# Nanobody changes against the Asp23/Gls24 family envelope stress response protein of Caldisericum exile

Target sequence: MSKIILTIDALSSIIENVVLNIEGVKGLYGKSPVKCVFEDSIINVEVNVVARFDYDLRNLGNLIAETVKLEVENITPFKVSEIIVIFGDISYES

Starting nanobody, numbered sequentially along its chain: DVQLVESGGGLVQPGGSLRLSCAASGRTSSIRAMGWFRQAPGKAREFVVAITRFGNTNDAVSLEGRFTISRDNAKNTVYLQINSLRPEDTAVYYCASSVGRIIPRLSDPDNYDYWGQGTLVTVSS

In silico complex, binder last:
Amino acid sequence: MSKIILTIDALSSIIENVVLNIEGVKGLYGKSPVKCVFEDSIINVEVNVVARFDYDLRNLGNLIAETVKLEVENITPFKVSEIIVIFGDISYES
Amino acid sequence: DVQLVESGGGLVQPGGSLRLSCAASGRTSSIRAMGWFRQAPGKAREFVVAITRFGNTNDAVSLEGRFTISRDNAKNTVYLQINSLRPEDTAVYYCASSVGRIIPRLSDPDNYDYWGQGTLVTVSS
């Protein structure tokens, strides 16, 4: 059975795509909007996004965190310990 | 709980530079972001710059990149480098930390849970 190797860069790209498909997320913020840190079979994630202005950021942040956790734990054998969600900007375009 | 202590304030000449320090102690492992704010007399507290636990930075566009945050994880300390100082930079500078996993806006002081006492920067004419 072949072992599939998932790089941190590949995981970050998957997370970017997952987050961009969440309603209320208008984009990613900054040059490194997703940071993944792997240690002792545990993954920690930080995402920095642009939210649509008419969304409750606490609720959207929880949705982003839950969605990222489910996707990462679905595609890897590892657990996600911490997800930090930062809203770097707000988009006022509907 | 988290305690923050600022240092490095003082009197400086216009065009000069200054580096402020903020040493964190207590439950520092709970910190997810640290930021610098400032408050000039008679004005509201203003966002300057912040750094997240994993190194993302966000700075106020109006400050034109003259303010740079850095962090020494071994010392639980963040620094604010202030360049090309102007008289309008005269203010009390505050360090703040957030322990929240959801940070709705790094520039909003209501998202920061612990604050330092402040350090005064005076830019002479």

Nothing here was measured: every structure and outcome was computed.

## Arg105Lys

With Arg105Lys, the binder was predicted to hold the target about as well as before. This CDR3 arginine only grazed target Phe87 and Ile90, and lysine grazed Phe87 alone, while binder Ile103 gained contact with target Ile86. Exchanging positive side chains at so light a contact apparently mattered little. The starting design remained the current lead.

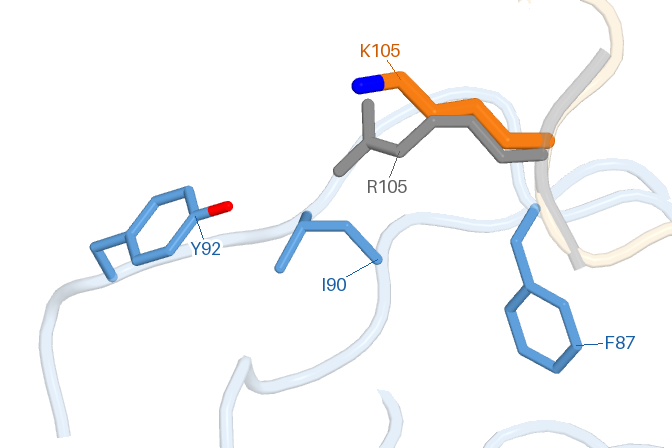
Arg105Lys, with the old side chain in gray, the new in orange, and target Phe87, Ile90 and Tyr92 in blue. In every panel, a dashed line is a polar contact in that particular model; only those that persist from model to model count as bonds in the text.

## Phe54Gln

Against the current lead, Phe54Gln likely lost heavily on predicted binding. The CDR2 phenylalanine had rested on target Val37, Asn44, Glu46 and Ile84, whereas the candidate could not be placed confidently. Polar glutamine probably could not replace the broad, nonpolar face of the ring. Phenylalanine stayed.

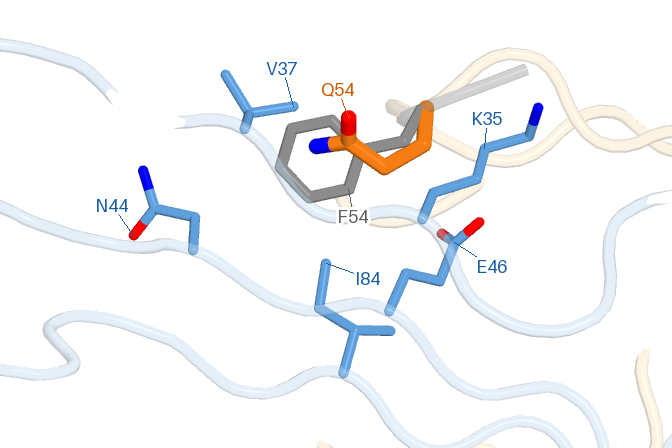
Phe54Gln laid onto the earlier design's pose, near target Val37, Asn44, Glu46 and Ile84.

## Arg53Phe

Arg53Phe moved predicted binding downward and was dropped. In CDR2, arginine had formed a salt bridge with target Glu82 and touched Ile84; phenylalanine kept only the Ile84 contact. New packing elsewhere, including binder Phe54 against target Val45, apparently did not repay the lost charge pair.

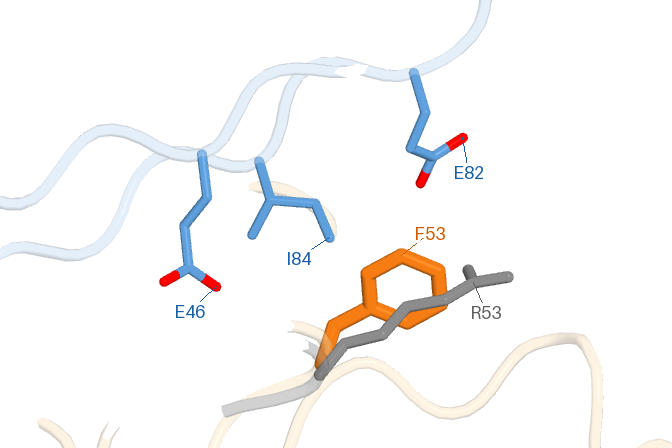
Arg53Phe beside target Glu46, Glu82 and Ile84.

## Thr52Asn/Ile102Trp

One would have expected Thr52Asn/Ile102Trp to bind far more weakly than the current lead. Binder Thr52 had hydrogen-bonded to target Glu46 and touched Ile86, while binder Ile102 lay against target Gly61 and Val85. No reliable pose emerged. Tryptophan may have been too bulky, but either change could have been responsible, and neither was kept.

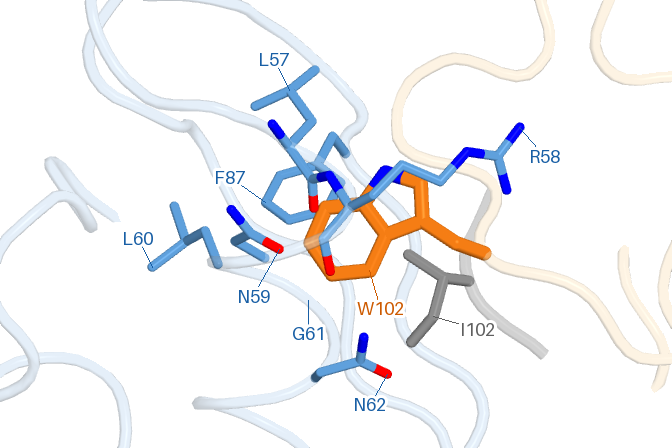
Ile102Trp laid onto the earlier design's pose, near target Arg58, Gly61, Asn62 and Phe87.

## Leu106Pro

With Leu106Pro, the modelled binder gripped the target far more avidly. Leucine and proline both touched target Ile86, so that contact did not explain the gain. Elsewhere, binder Phe54 and Asn56 gained backbone hydrogen bonds to target Glu46, and binder Asn58 reached target Tyr29. Proline restricts backbone rotation and may have steadied CDR3 in a favorable shape. This candidate became the current lead.

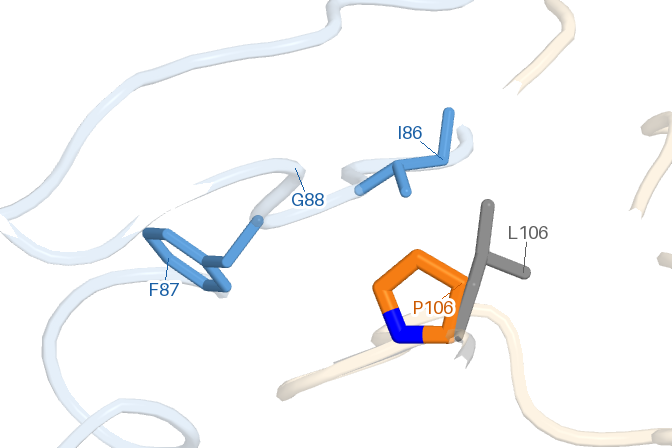
Leu106Pro beside target Ile86, Phe87 and Gly88.

## Arg32Tyr/Pro104Ile

Arg32Tyr/Pro104Ile likely beat the current lead on predicted binding, and both changes were carried forward. In CDR1, tyrosine replaced arginine's salt bridge to target Glu82 with a hydrogen bond, still packing against Glu82 and Ile84. In CDR3, isoleucine kept proline's contact with target Leu57 but not Arg58. Binder Arg101 gained a hydrogen bond to target Asn62, while CDR2 both gained and lost contacts. Neither change could be credited alone.

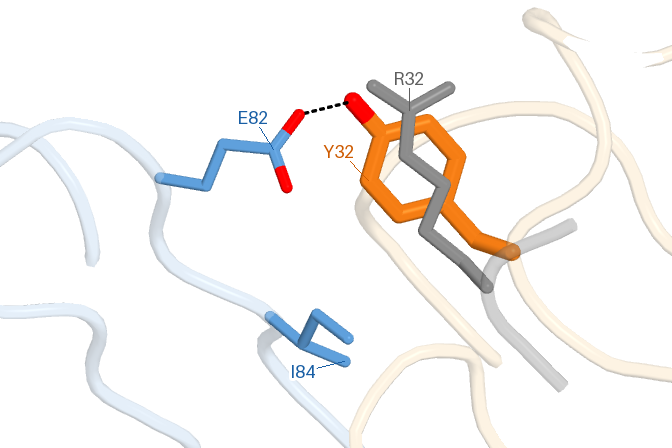
Arg32Tyr beside target Glu82 and Ile84.

## Ile102Leu

For Ile102Leu, the computed direction of binding was downward. Isoleucine now lay against the target's helical Arg58, Gly61 and Asn62, as well as Phe87 on a strand. Leucine touched only Val85 and Phe87, and binder Arg101 lost its bond to target Asn62. Since the side chains are isomers, shape probably mattered: isoleucine branches closer to the backbone. It was retained.

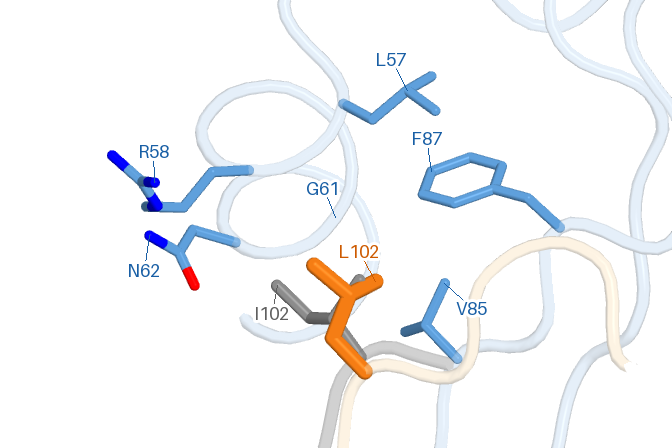
Ile102Leu among target Arg58, Gly61, Asn62, Val85 and Phe87.

## Thr52Pro/Arg101Trp

Thr52Pro/Arg101Trp was expected to bind more weakly than the current lead. Binder Pro52 touched target Glu46 and Ile86 but lacked threonine's hydrogen bond to Glu46, and binder Asn56 lost its own. Binder Trp101 kept the backbone bond to target Val85 and spread over Gly61, Asn62 and Ala65, giving up arginine's bond to Asn62. Added packing seemingly did not offset the lost polar contacts, and the pair was discarded.

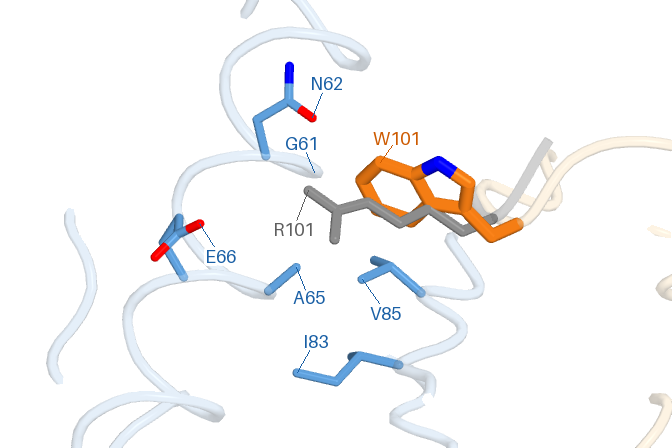
Arg101Trp beside target Gly61, Asn62, Ala65 and Val85.

## Arg53Met

With Arg53Met, the binder was predicted to hold the target far less avidly. Methionine touched target Ile84 but could not reproduce the salt bridge to Glu82, and binder Ile103 lost contact with target Ile84. As with phenylalanine, a nonpolar side chain seemed a poor substitute for the charge, so arginine stayed.

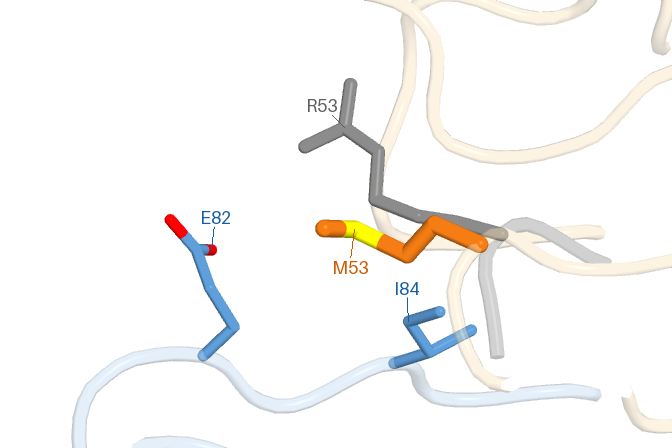
Arg53Met beside target Glu82 and Ile84.

## Phe54Glu/Ile103Leu

Phe54Glu/Ile103Leu likely fell far behind the current lead in predicted binding and was set aside. Binder Phe54 had covered target Asn44, Val45, Glu82 and Ile84. Binder Ile103 had packed against target Ile84 and Ile86, pairing its backbone with Val85 and Phe87. The candidate's pose was uncertain. Glutamate may have been repelled by the acidic surface, or leucine may have suited strand pairing less well.

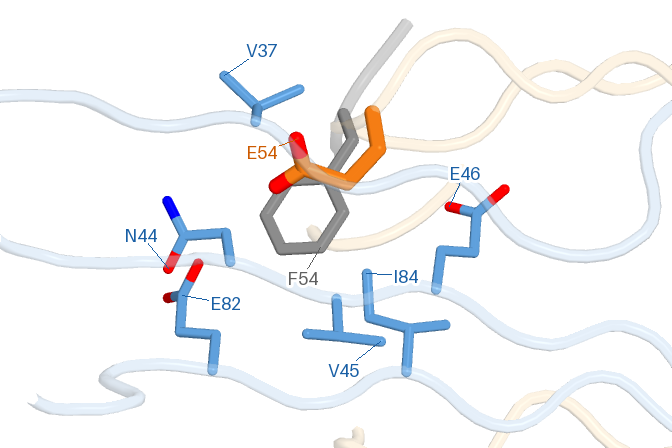
Phe54Glu near target Asn44, Val45, Glu46, Glu82 and Ile84.

## Phe54Arg/Pro106Tyr

Predicted binding turned sharply downward with Phe54Arg/Pro106Tyr, and the current lead stood. The candidate gave up both the ring lying across the target's strands and the proline against target Ile86, and yielded no dependable pose. Any attraction between arginine and nearby target glutamates was apparently insufficient.

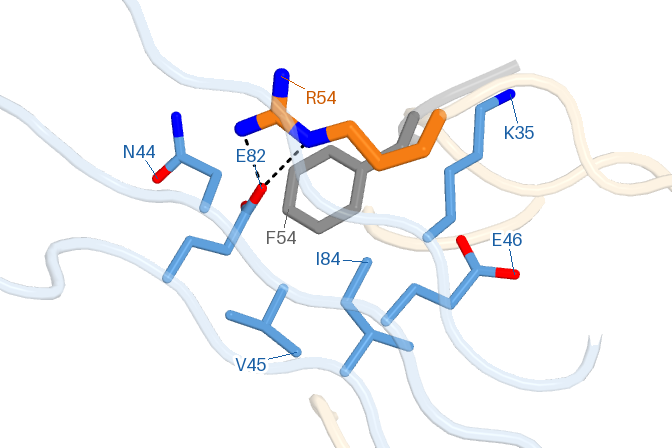
Phe54Arg near target Asn44, Val45, Glu46, Glu82 and Ile84.

## Asn58Ile/Ile102Val

One would have expected Asn58Ile/Ile102Val to bind more tightly, and it became the current lead. Binder Asn58, in CDR2, had no stable contact, and isoleucine only brushed target Ile86. Binder Val102 kept isoleucine's packing on target Gly61 and Phe87 and formed a backbone hydrogen bond to target Arg58. Binder Arg101 also reached target Ala65. Valine preserves isoleucine's branching in a smaller side chain, which may have suited this site, though its contribution was not isolated.

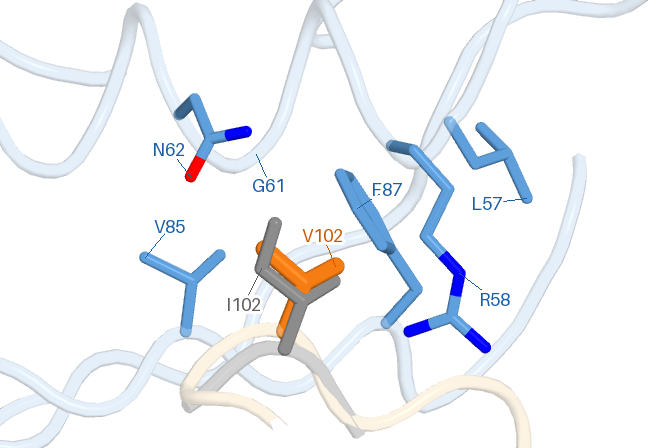
Ile102Val among target Arg58, Gly61, Asn62 and Phe87.

## Val102Gly/Ile104Lys

With Val102Gly/Ile104Lys, the binder was predicted to bind far less avidly, and no trustworthy pose was found. Glycine removed the side chain that had met target Gly61 and Phe87. Lysine put a positive charge where isoleucine had rested against target Leu57 and the positive Arg58. Either could have unsettled CDR3, and neither was kept.

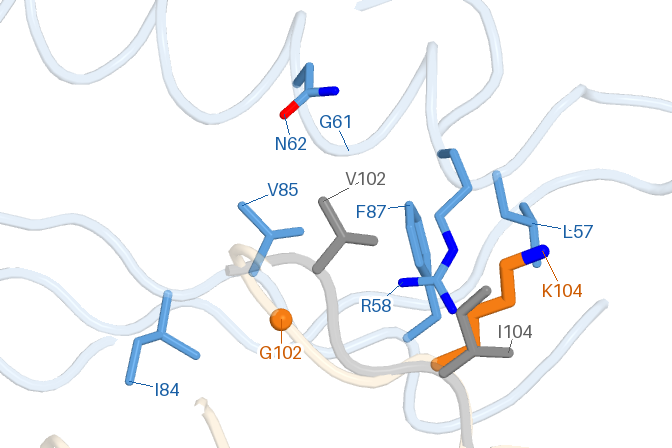
Val102Gly/Ile104Lys laid onto the earlier design's pose, near target Leu57, Arg58, Gly61 and Phe87.

## Tyr32His/Pro106Tyr

Against the current lead, Tyr32His/Pro106Tyr likely lost by a wide margin in predicted binding and was dropped. Binder Tyr32 had bonded to target Glu82 and touched Ile84, while binder Pro106 met target Ile86. The new arrangement was unresolved. Histidine may have been too short, or CDR3 too flexible without proline.

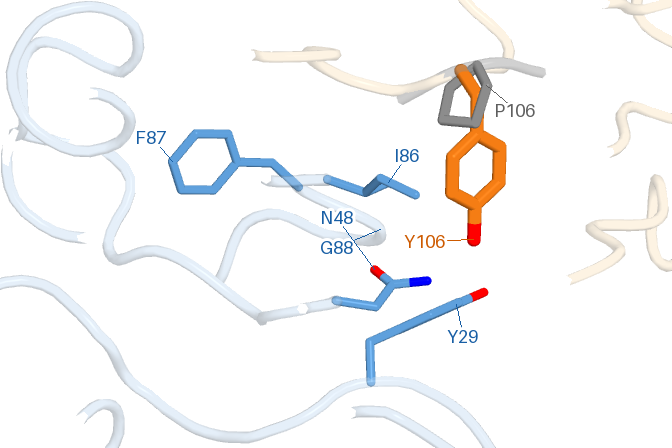
Pro106Tyr near target Tyr29, Asn48 and Ile86.

## Phe54Arg/Pro106Ser

Phe54Arg/Pro106Ser sent computed binding steeply downward and was not adopted. The ring's contacts with target Asn44, Val45, Glu46, Glu82 and Ile84, and proline's with Ile86, gave way to an uncertain pose. Small serine fared like tyrosine when paired with binder Arg54, suggesting that bulk at binder position 106 was not the sole problem.

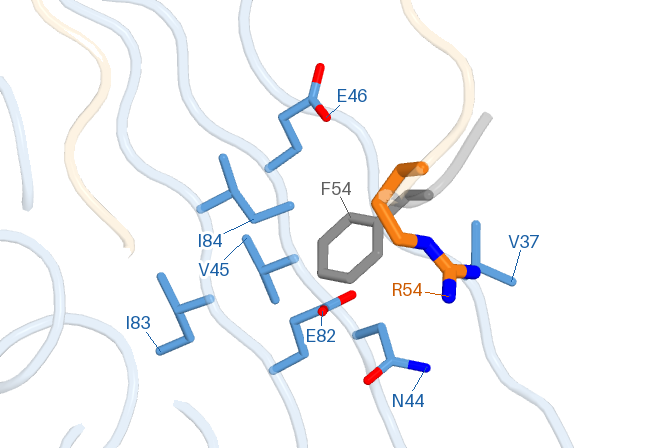
Phe54Arg near target Asn44, Val45, Glu46 and Ile84.

## Val102Ala/Pro106Arg

Val102Ala/Pro106Arg was expected to bind far more weakly than the current lead, which was retained. Alanine offered less surface than valine had to target Gly61 and Phe87, while arginine brought charge and flexibility to proline's place beside target Ile86. Without a credible pose, these explanations remained tentative.

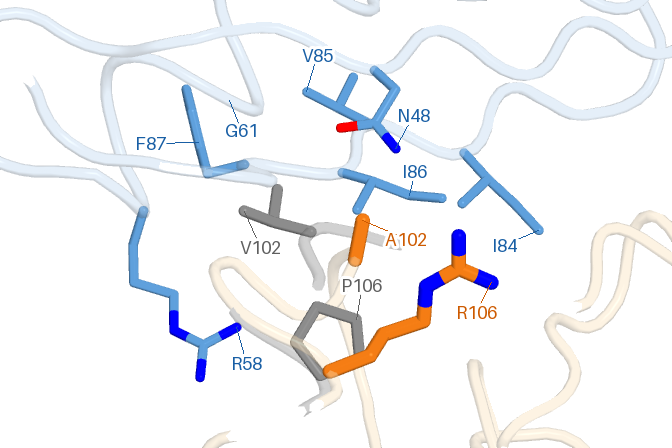
Val102Ala/Pro106Arg laid onto the earlier design's pose, near target Gly61, Ile86 and Phe87.

## Phe54Leu/Pro106Leu

With Phe54Leu/Pro106Leu, the modelled binder held the target less avidly, so neither change was kept. Binder Leu54 preserved most of the ring's packing, apart from target Glu82, and added a backbone hydrogen bond to target Lys35. Binder Leu106 made no lasting contact, and binder Arg105 left target Ile90. The loss was consistent with proline's earlier advantage, so the cost of Leu54 itself was unclear.

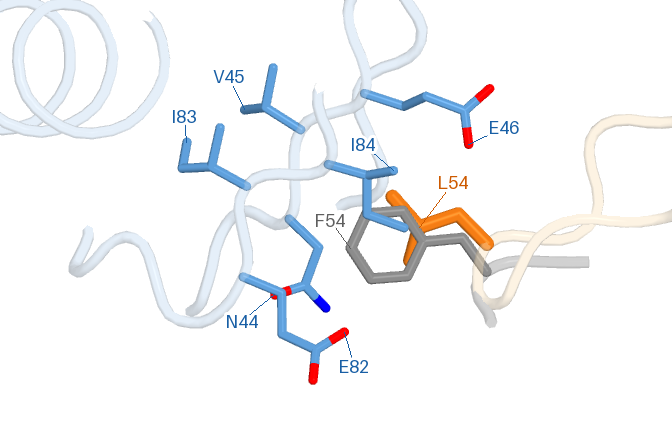
Phe54Leu beside target Asn44, Val45, Glu46 and Ile84.

## Tyr32Arg/Arg53Leu

Tyr32Arg/Arg53Leu likely lost to the current lead on predicted binding and was discarded. Binder Arg32 replaced tyrosine's hydrogen bond to target Glu82 with a salt bridge, while binder Leu53 gave up its predecessor's bridge and touched target Ile84. Pairing Glu82 from CDR1 apparently did not compensate, although the changes were not separated.

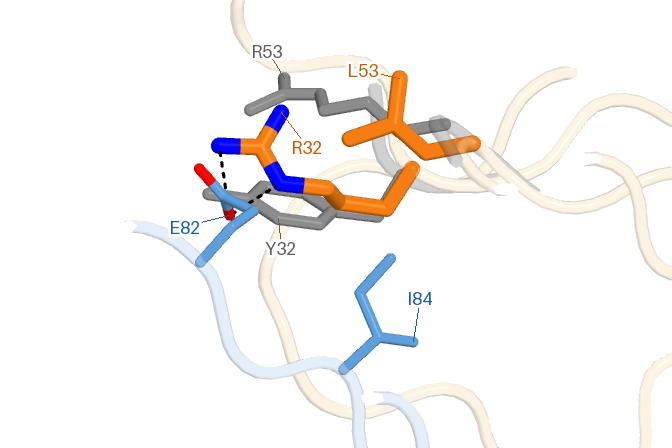
Tyr32Arg/Arg53Leu beside target Glu82 and Ile84.

## The resulting design

The best design combined Arg32Tyr/Asn58Ile/Ile102Val/Pro104Ile/Leu106Pro. It was predicted to bind far better than the starting nanobody, with a confidently modelled interface.

Final sequence: DVQLVESGGGLVQPGGSLRLSCAASGRTSSIYAMGWFRQAPGKAREFVVAITRFGNTIDAVSLEGRFTISRDNAKNTVYLQINSLRPEDTAVYYCASSVGRVIIRPSDPDNYDYWGQGTLVTVSS

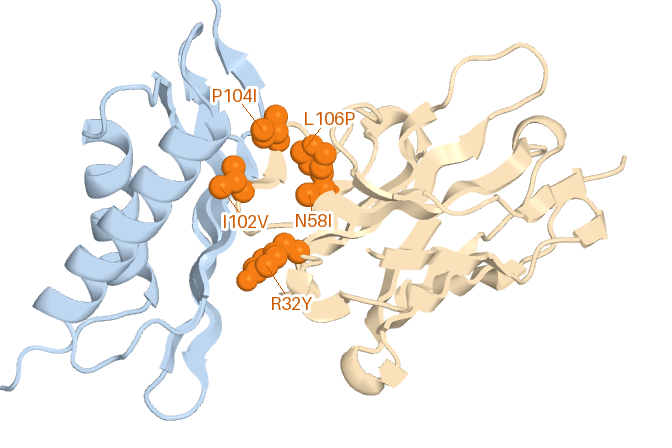
The final complex, with the target in pale blue, the binder in pale orange, and side chains differing from the start as orange spheres.

## What the predictions favored

The predictions favored a CDR3 that paired with a target strand, with the backbones of binder Arg101, Ile103 and Arg105 bonding to target Val85 and Phe87. Branched nonpolar side chains lined this stretch: valine or isoleucine at 102 against target Gly61 and Phe87, Ile103 against target Ile84 and Ile86, and Ile104 against target Leu57 and Arg58. Binder Arg101 also reached target Asn62 and Glu66. Proline at binder position 106 gave the clearest single gain, while lysine was tolerated at 105.

From CDR1 and CDR2, the predictions favored Arg53 and Tyr32 engaging target Glu82, hydrogen bonds from Thr52 and Asn56 to target Glu46, and a broad nonpolar ring at binder position 54.

The clearest binder changes to avoid were nonpolar residues at 53, glutamine at 54 and leucine at 102. Charges at 54 or 104, very large or very small residues at 102, and replacements for Thr52 or Pro106 also accompanied weaker predicted binding, but were tried only in pairs.